User: The target is a tetratricopeptide repeat protein from Kamptonema, possibly just one domain of it.

Target sequence: MKEEIEADYIKAERAYMQGEYAQAVAIIDLLAEKFPDCPSVHLFRGYIYGYGLEEYEIATQEYELVLTLAPHDQELVNNALRGTVYNETLLKVRQNQTRR

Starting binder: QLSPSTRMLKIEVFHNVKPAKKVIKAMRAEGEADADDDDKEDLKIYLPILEAAAERLKAAAKSVDAKDEDYKEIIKLIAEADKFIKELKAELD

Modelled complex:
């Protein structure tokens, strides 16, 4: 399963690192449709939406899905929780910048 | 080619350095004496995030072969993170 996803992960990462966020989103959205119960896909989708697009609410929803799908995979749980804390922190920073 | 785990780690670390870099750049444009209190509070939020990301990078470097493409990128990101952590601590002192 992971190996079948690998080629599309590479394409999405490459697009993401080049600043082509819409292309990265298109690829990861297709992966999420193909493998809706794969927590690694949802973790990566959360990274792209949160870090790349600053869509913190969507990213947090993906991290929550990771926790639901793989509550006992320590690495995935740690990454999802870290991503959630990061999103909450950046939302506070963005809200402060808007106030001031 | 980078492993999936390393790609996720690289993205996490890359973006933890990136937002702190923006805040430090903004503070330098304003001058340290005139920096907004909210900017300094934002840096205090970023410092532990950056330190944790740097620790994860260092752990990944220990587990990745030095000839691996992942290793060179991880080492580069460690150096960038350590530099910004030092700058961030200096800005807060």
């Amino acid at each position: 399963m992971k190996e079948e996803i690998e080629a599309d992960y590479i394409k999405a990462e490459r697009a993401y690192m080049q600043g082509e966020y819409a292309q990265a989103v298109a690829i990861i959205d297709l992966l999420a449709e193909k493998f809706p119960d794969c927590p690694s896909v949802h973790l990566f989708r959360g990274y792209i939406y949160g870090y790349g697009l600053e869509e913190y609410e969507i990213a947090t929803q993906e991290y929550e899905l990771v926790l639901t799908l793989a509550p006992h995979d320590q690495e995935l749980v740690n990454n999802a929780l870290r991503g959630t804390v990061y999103n909450e922190t950046l939302l506070k920073v963005r809200q402060n910048q808007t106030r001031r | 080619q980078l492993s999936p785990s390393t790609r996720m780690l690289k993205i996490e670390v890359f973006h933890n350095v990136k937002p702190a870099k923006k805040v430090i750049k903004a503070m330098r444009a304003e001058g340290e004496a005139d920096a907004d209190d909210d900017d300094k509070e934002d840096l205090k939020i970023y410092l532990p995030i950056l330190e944790a990301a740097a620790e994860r990078l260092k752990a990944a470097a220990k587990s990745v072969d030095a000839k691996d493409e992942d290793y060179k990128e991880i080492i580069k990101l460690i150096a960038e993170a350590d530099k910004f952590i030092k700058e961030l601590k200096a800005e807060l002192d």

Model: All structures and effects here are computed, and none has been confirmed by experiment.

User: What does the first step, P19H, do to the binder?

Model: Predicted affinity increases, and this design becomes the reference. The starting binder has no reliable docked position, while His19, in its first helix, only grazes the target's Leu90. That explains little, so the benefit may come from removing a proline that disturbs the helix.

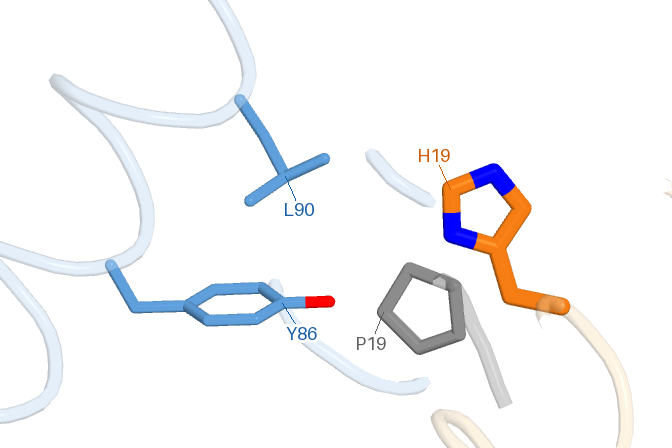
P19H near the target's Tyr86 and Leu90, with the old side chain gray, the new one orange and target residues blue. Here and below, any dashes link polar atoms that lie close in one sampled model; a bond that most other predictions lack is treated as absent in the text.

User: What about E73D, in the third helix?

Model: The modelled interaction is essentially unchanged, so Glu73 stays. Either acid forms a salt bridge with the target's Arg14, which apparently tolerates a shorter partner.

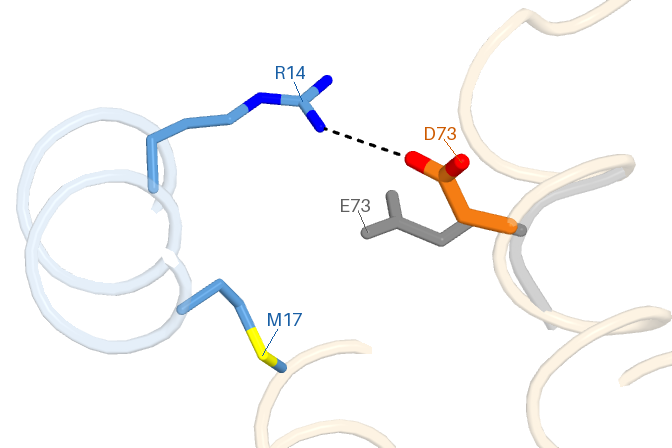
E73D with the target's Arg14 and Met17.

User: And S5R, early in the first helix?

Model: Predicted binding stays level, and Ser5 is retained. Its hydrogen bond to the target's Glu75 gives way to packing and a salt bridge from arginine. The binder also shifts, with Ile11 gaining the target's Tyr9 and Tyr47 while Glu12 loses the target's Tyr51, so gains and losses may cancel.

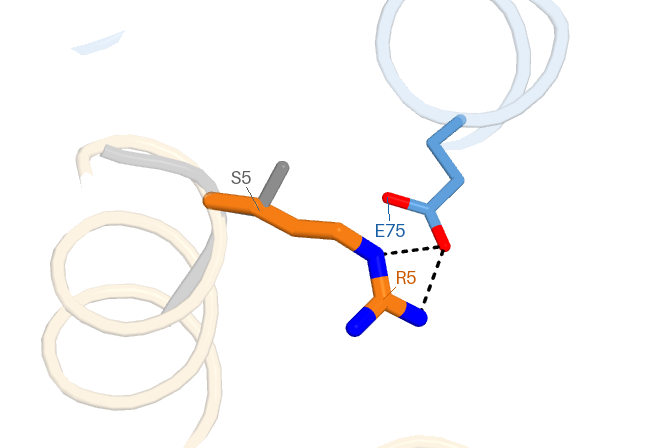
S5R beside the target's Glu75, with the old binder overlaid on the new pose.

User: How does M8E fare?

Model: It is predicted to bind worse and is dropped. Met8, in the first helix, lies against the target's Leu43, Phe44 and Tyr47. Glutamate loses Phe44 and puts a charge among largely nonpolar side chains, which is probably costly. The binder's Asp38 also loses its salt bridge to the target's Arg100.

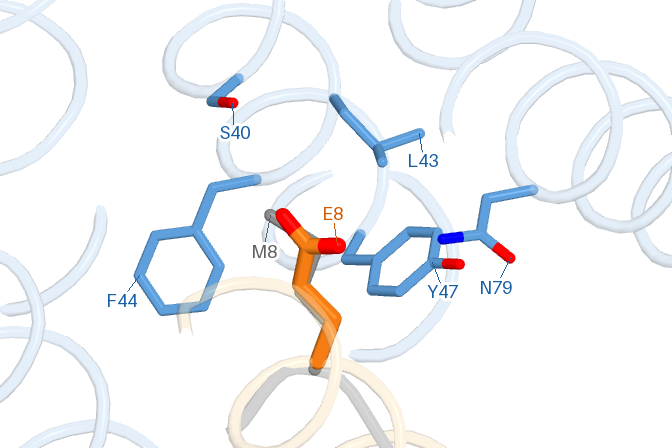
M8E among the target's Ser40, Leu43, Phe44, Tyr47 and Asn79.

User: What happens with D39I, in the second helix?

Model: The modelled interface improves, making this the reference. Asp39 pairs with the target's Arg100, whereas isoleucine rests against its Lys92 and Val93. The binder moves as well: Ile11 reaches the target's Tyr9 and Tyr47, and His15 hydrogen-bonds to the target's Tyr16. S5R produces those same gains without benefit, so the new nonpolar contact may be what matters.

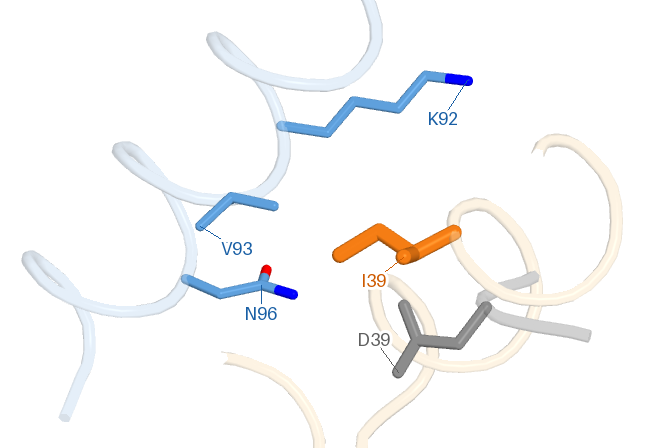
D39I near the target's Lys92, Val93 and Asn96, with the old binder overlaid on the new pose.

User: What does R7E do?

Model: Predicted affinity decreases sharply, so Arg7 stays. From the first helix, it packs against the target's Tyr9, Ile10 and Glu13 and forms a salt bridge with Glu13. Glutamate gives all this up and sets a negative charge beside Glu13, probably adding repulsion to the loss.

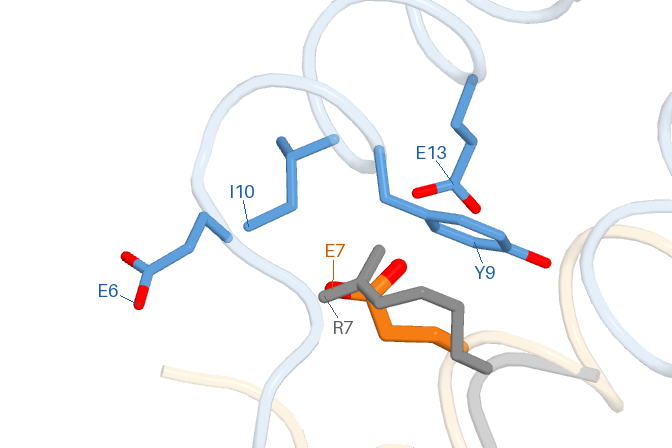
R7E with the target's Glu6, Tyr9, Ile10 and Glu13.

User: And V23L?

Model: The modelled interaction gets weaker, and the substitution is discarded. Val23, in the first helix, touches the target's Thr89 and Val93, but leucine keeps only Val93. The binder shifts, and its His15 and Lys18 come away from the target's Tyr47 and Tyr51. The longer side chain may not fit the existing arrangement.

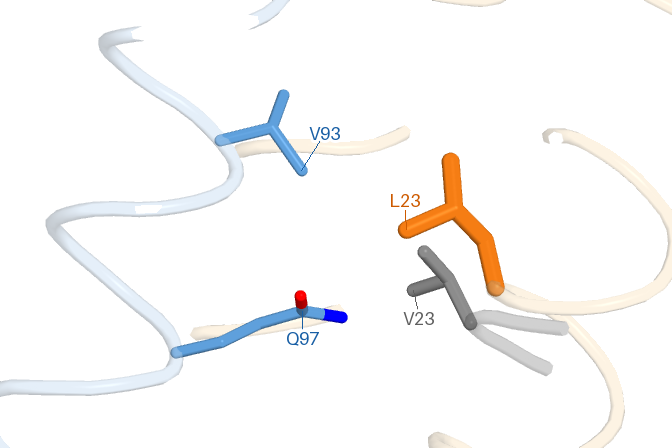
V23L near the target's Val93 and Gln97, with the old binder overlaid on the new pose.

User: What comes of D42R, in the second helix?

Model: It makes no real difference to predicted affinity, and Asp42 remains. Aspartate hydrogen-bonds to the target's Thr89 and pairs with its Lys92. Arginine instead pairs with the target's Glu88 and leans on its Val85. With both charges available nearby, either residue can apparently find a partner.

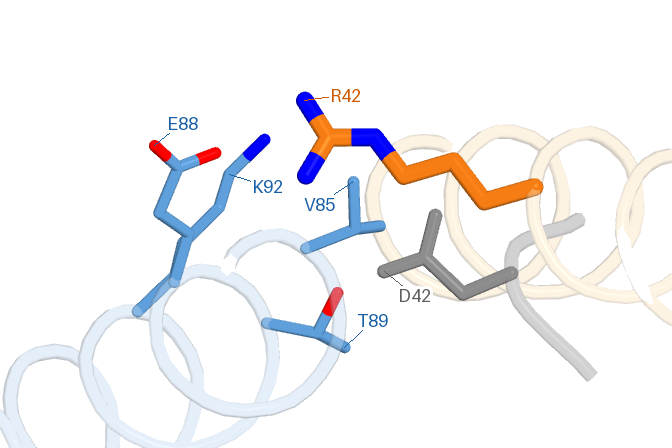
D42R with the target's Val85, Glu88, Thr89 and Lys92.

User: Does K18H change anything?

Model: The modelled interface holds steady, so the reference keeps Lys18. Both side chains pack against the target's Tyr51 from the first helix, suggesting that this contact does not need lysine's charge.

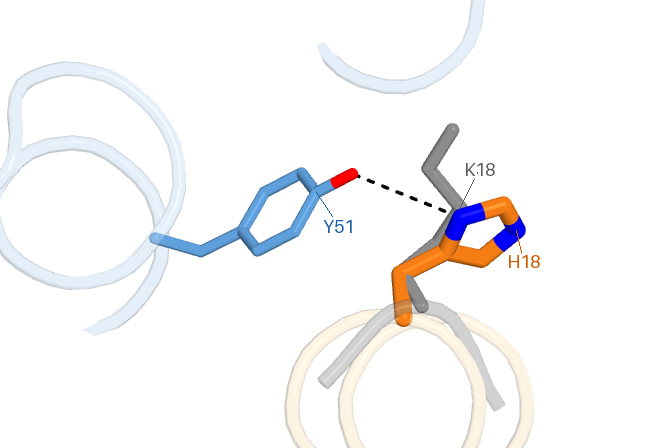
K18H beside the target's Tyr51.

User: How about R7F?

Model: This is computed to be unfavorable and is not kept. Phenylalanine preserves the packing against the target's Tyr9, Ile10 and Glu13 but cannot form the salt bridge. The penalty is smaller than with glutamate, consistent with this site preferring a positive charge to none, and none to a negative one.

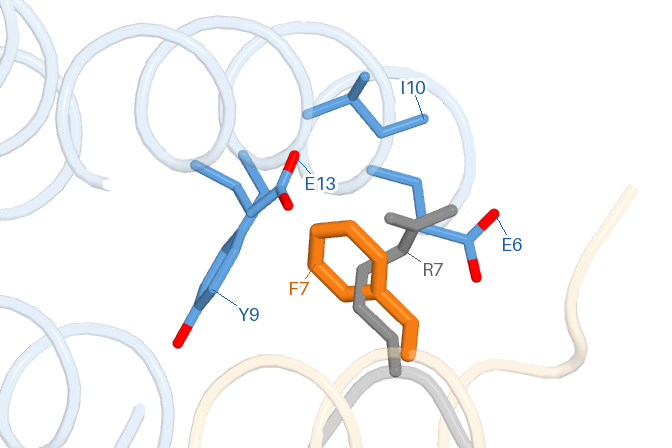
R7F with the target's Glu6, Tyr9, Ile10 and Glu13.

User: What is the effect of I11W?

Model: The design is predicted to bind worse, so Ile11 stays. This first-helix residue nestles among the target's Tyr9, Glu13, Phe44 and Tyr47. Tryptophan loses Tyr9 despite being larger, which suggests that shape matters more here than bulk.

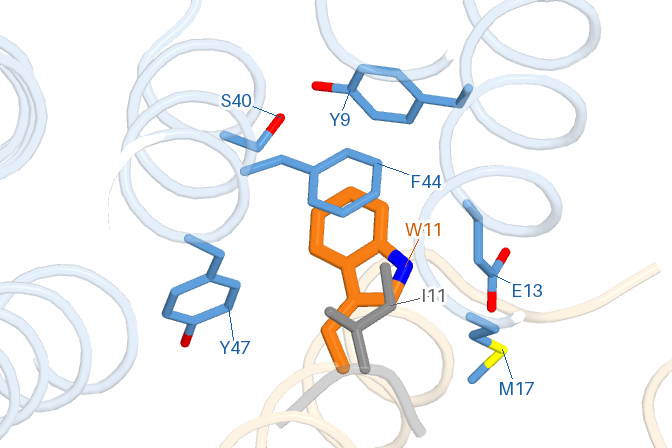
I11W among the target's Tyr9, Glu13, Met17, Ser40, Phe44 and Tyr47.

User: And H15P?

Model: The modelled interface deteriorates badly, and His15 is kept. Histidine hydrogen-bonds to the target's Tyr16 and packs against its Tyr47 and Tyr86. Proline merely touches Tyr16 and Tyr51, while the binder's Lys18 and Lys22 lose Tyr51. Lacking a backbone amide hydrogen, proline probably also distorts the middle of the first helix.

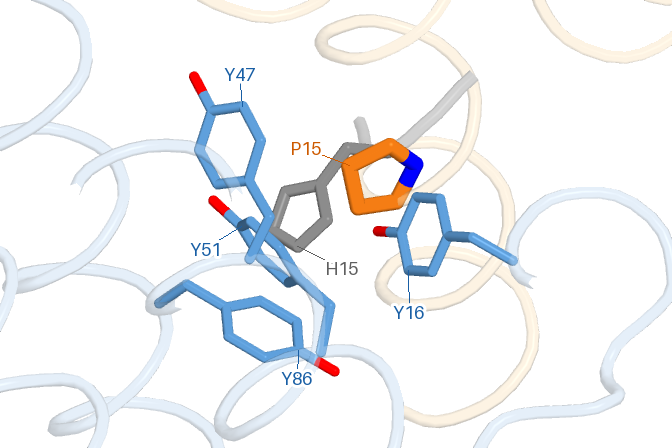
H15P with the target's Tyr16, Tyr47, Tyr51 and Tyr86.

User: What does I11Y do?

Model: Predicted affinity decreases steeply, leaving the reference as it is. Tyrosine adds a hydrogen bond to the target's Glu13 but, like tryptophan, loses its Tyr9. Elsewhere, the binder's Arg56 loses its salt bridge to the target's Glu75. Both aromatic rings seem to fit poorly, though the contacts do not clearly show why tyrosine costs more.

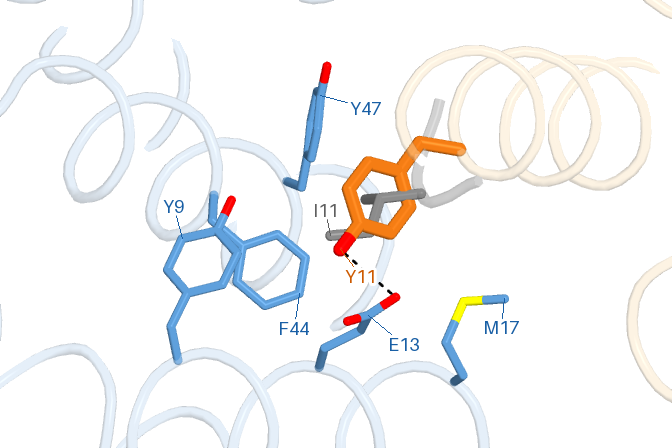
I11Y among the target's Tyr9, Glu13, Met17, Phe44 and Tyr47.

User: How does R56E turn out, in the second helix?

Model: The modelled interaction weakens, so Arg56 remains. Reversing the charge swaps a salt bridge with the target's Glu75 for one with its Arg82. The binder's His15 also loses the target's Tyr47, and Lys22 loses the target's Tyr51 and Leu90. The new pairing may come at the expense of first-helix packing.

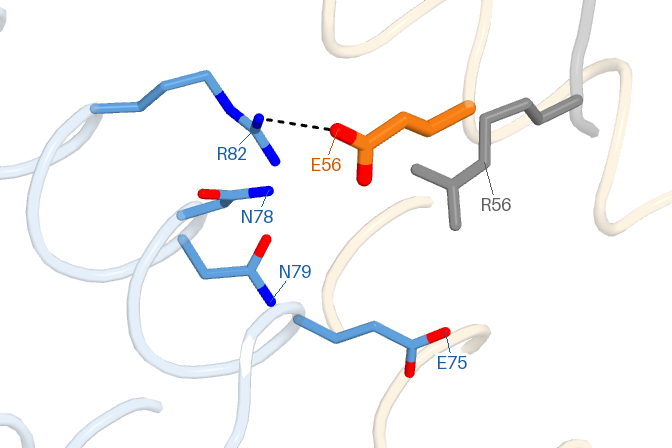
R56E with the target's Glu75, Asn78, Asn79 and Arg82.

User: What about N16L, in the first helix?

Model: Predicted binding is about the same, and Asn16 stays. Asparagine both packs against and hydrogen-bonds to the target's Tyr86, while leucine only packs. The bond seems dispensable, or nonpolar contact makes up for it.

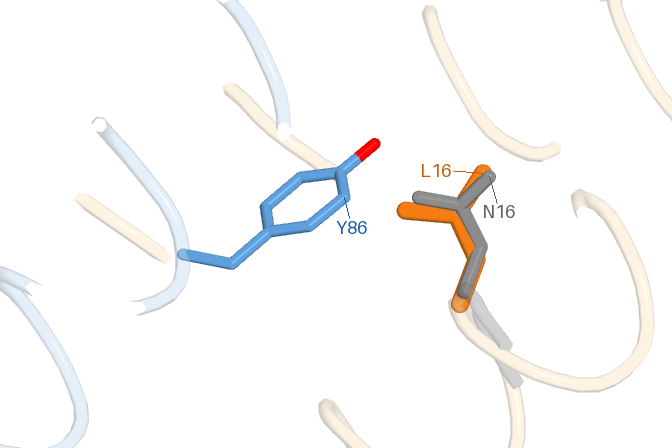
N16L beside the target's Tyr86.

User: And A26T?

Model: Predicted affinity increases greatly, and this becomes the reference. Ala26, in the first helix, touches only the target's Val93, while threonine also reaches its Leu90, plausibly filling a gap. Nearby, the binder's His19 gains a hydrogen bond to the target's Asn87, and Ala20 meets the target's Tyr86. Some contacts go, including that of Val23 with the target's Thr89, but the helix appears better seated overall.

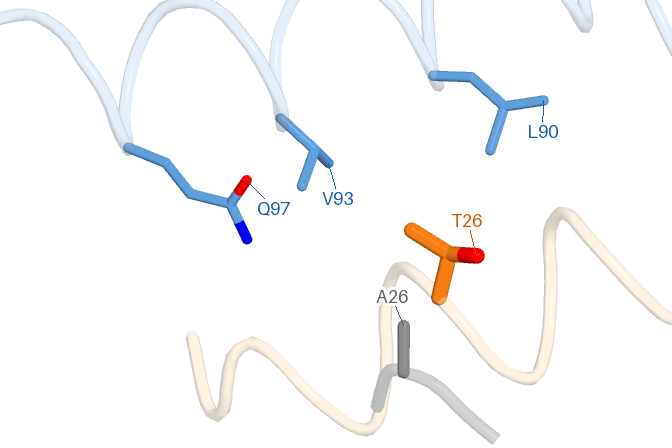
A26T with the target's Leu90, Val93 and Gln97.

User: What happens with R56Y?

Model: It is computed to be unfavorable and is set aside. Tyrosine rests against the target's Arg82 and gives up the salt bridge to its Glu75. The binder shifts, and Ile11 loses the target's Tyr9. Both replacements for Arg56 forfeit Glu75, suggesting that this pairing helps hold the binder in place.

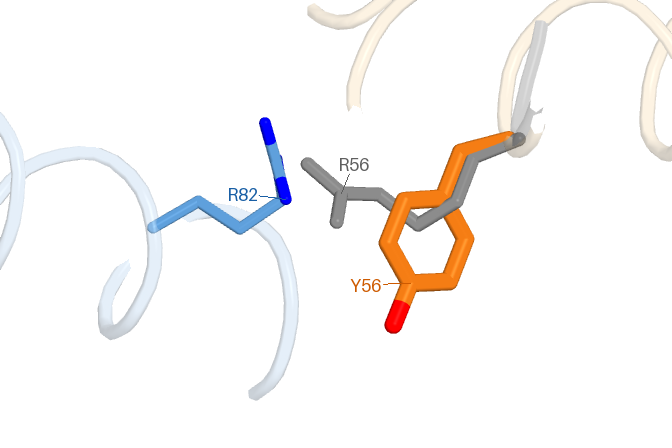
R56Y beside the target's Arg82, with the old binder overlaid on the new pose.

User: Which design is best overall, and what does this target want?

Model: The best carries P19H, D39I and A26T. It is predicted to bind far better than the start, with a confidently modelled interface.

Final binder: QLSPSTRMLKIEVFHNVKHAKKVIKTMRAEGEADADDDIKEDLKIYLPILEAAAERLKAAAKSVDAKDEDYKEIIKLIAEADKFIKELKAELD

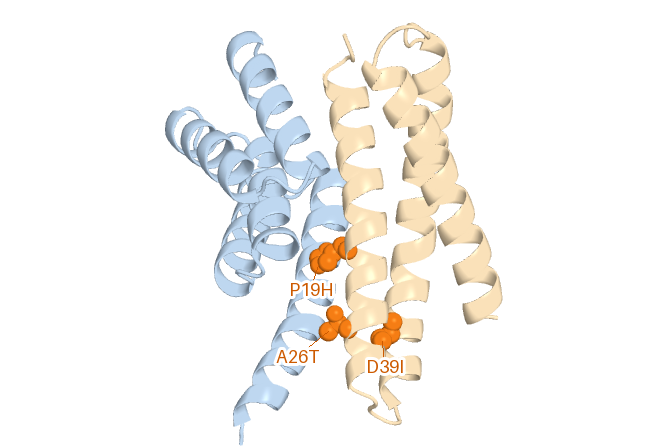
The final complex, with the target pale blue, the binder pale orange and side chains that differ from the start as orange spheres.

The predictions favor an unbroken first helix lying along the target's aromatic and nonpolar surface. On the binder, they favor a nonpolar residue such as methionine at position 8, isoleucine at 11 against the target's Tyr9, Phe44 and Tyr47, and histidines at 15 and 19 among its Tyr16, Tyr51 and Tyr86. Compact, branched side chains suit positions 23 and 26, with valine and threonine meeting the target's Leu90. Arginines at binder positions 7 and 56 complement the target's Glu13 and Glu75.

Isoleucine is preferred to aspartate at binder position 39, although it makes no contact in the final model, leaving its role uncertain. Positions 5, 16, 18, 42 and 73 tolerate the alternatives tried. The predictions argue against proline at 15 or 19, aromatic rings at 11, leucine at 23, and glutamate at 8, and against trading either Arg7 or Arg56 for an acidic or aromatic residue.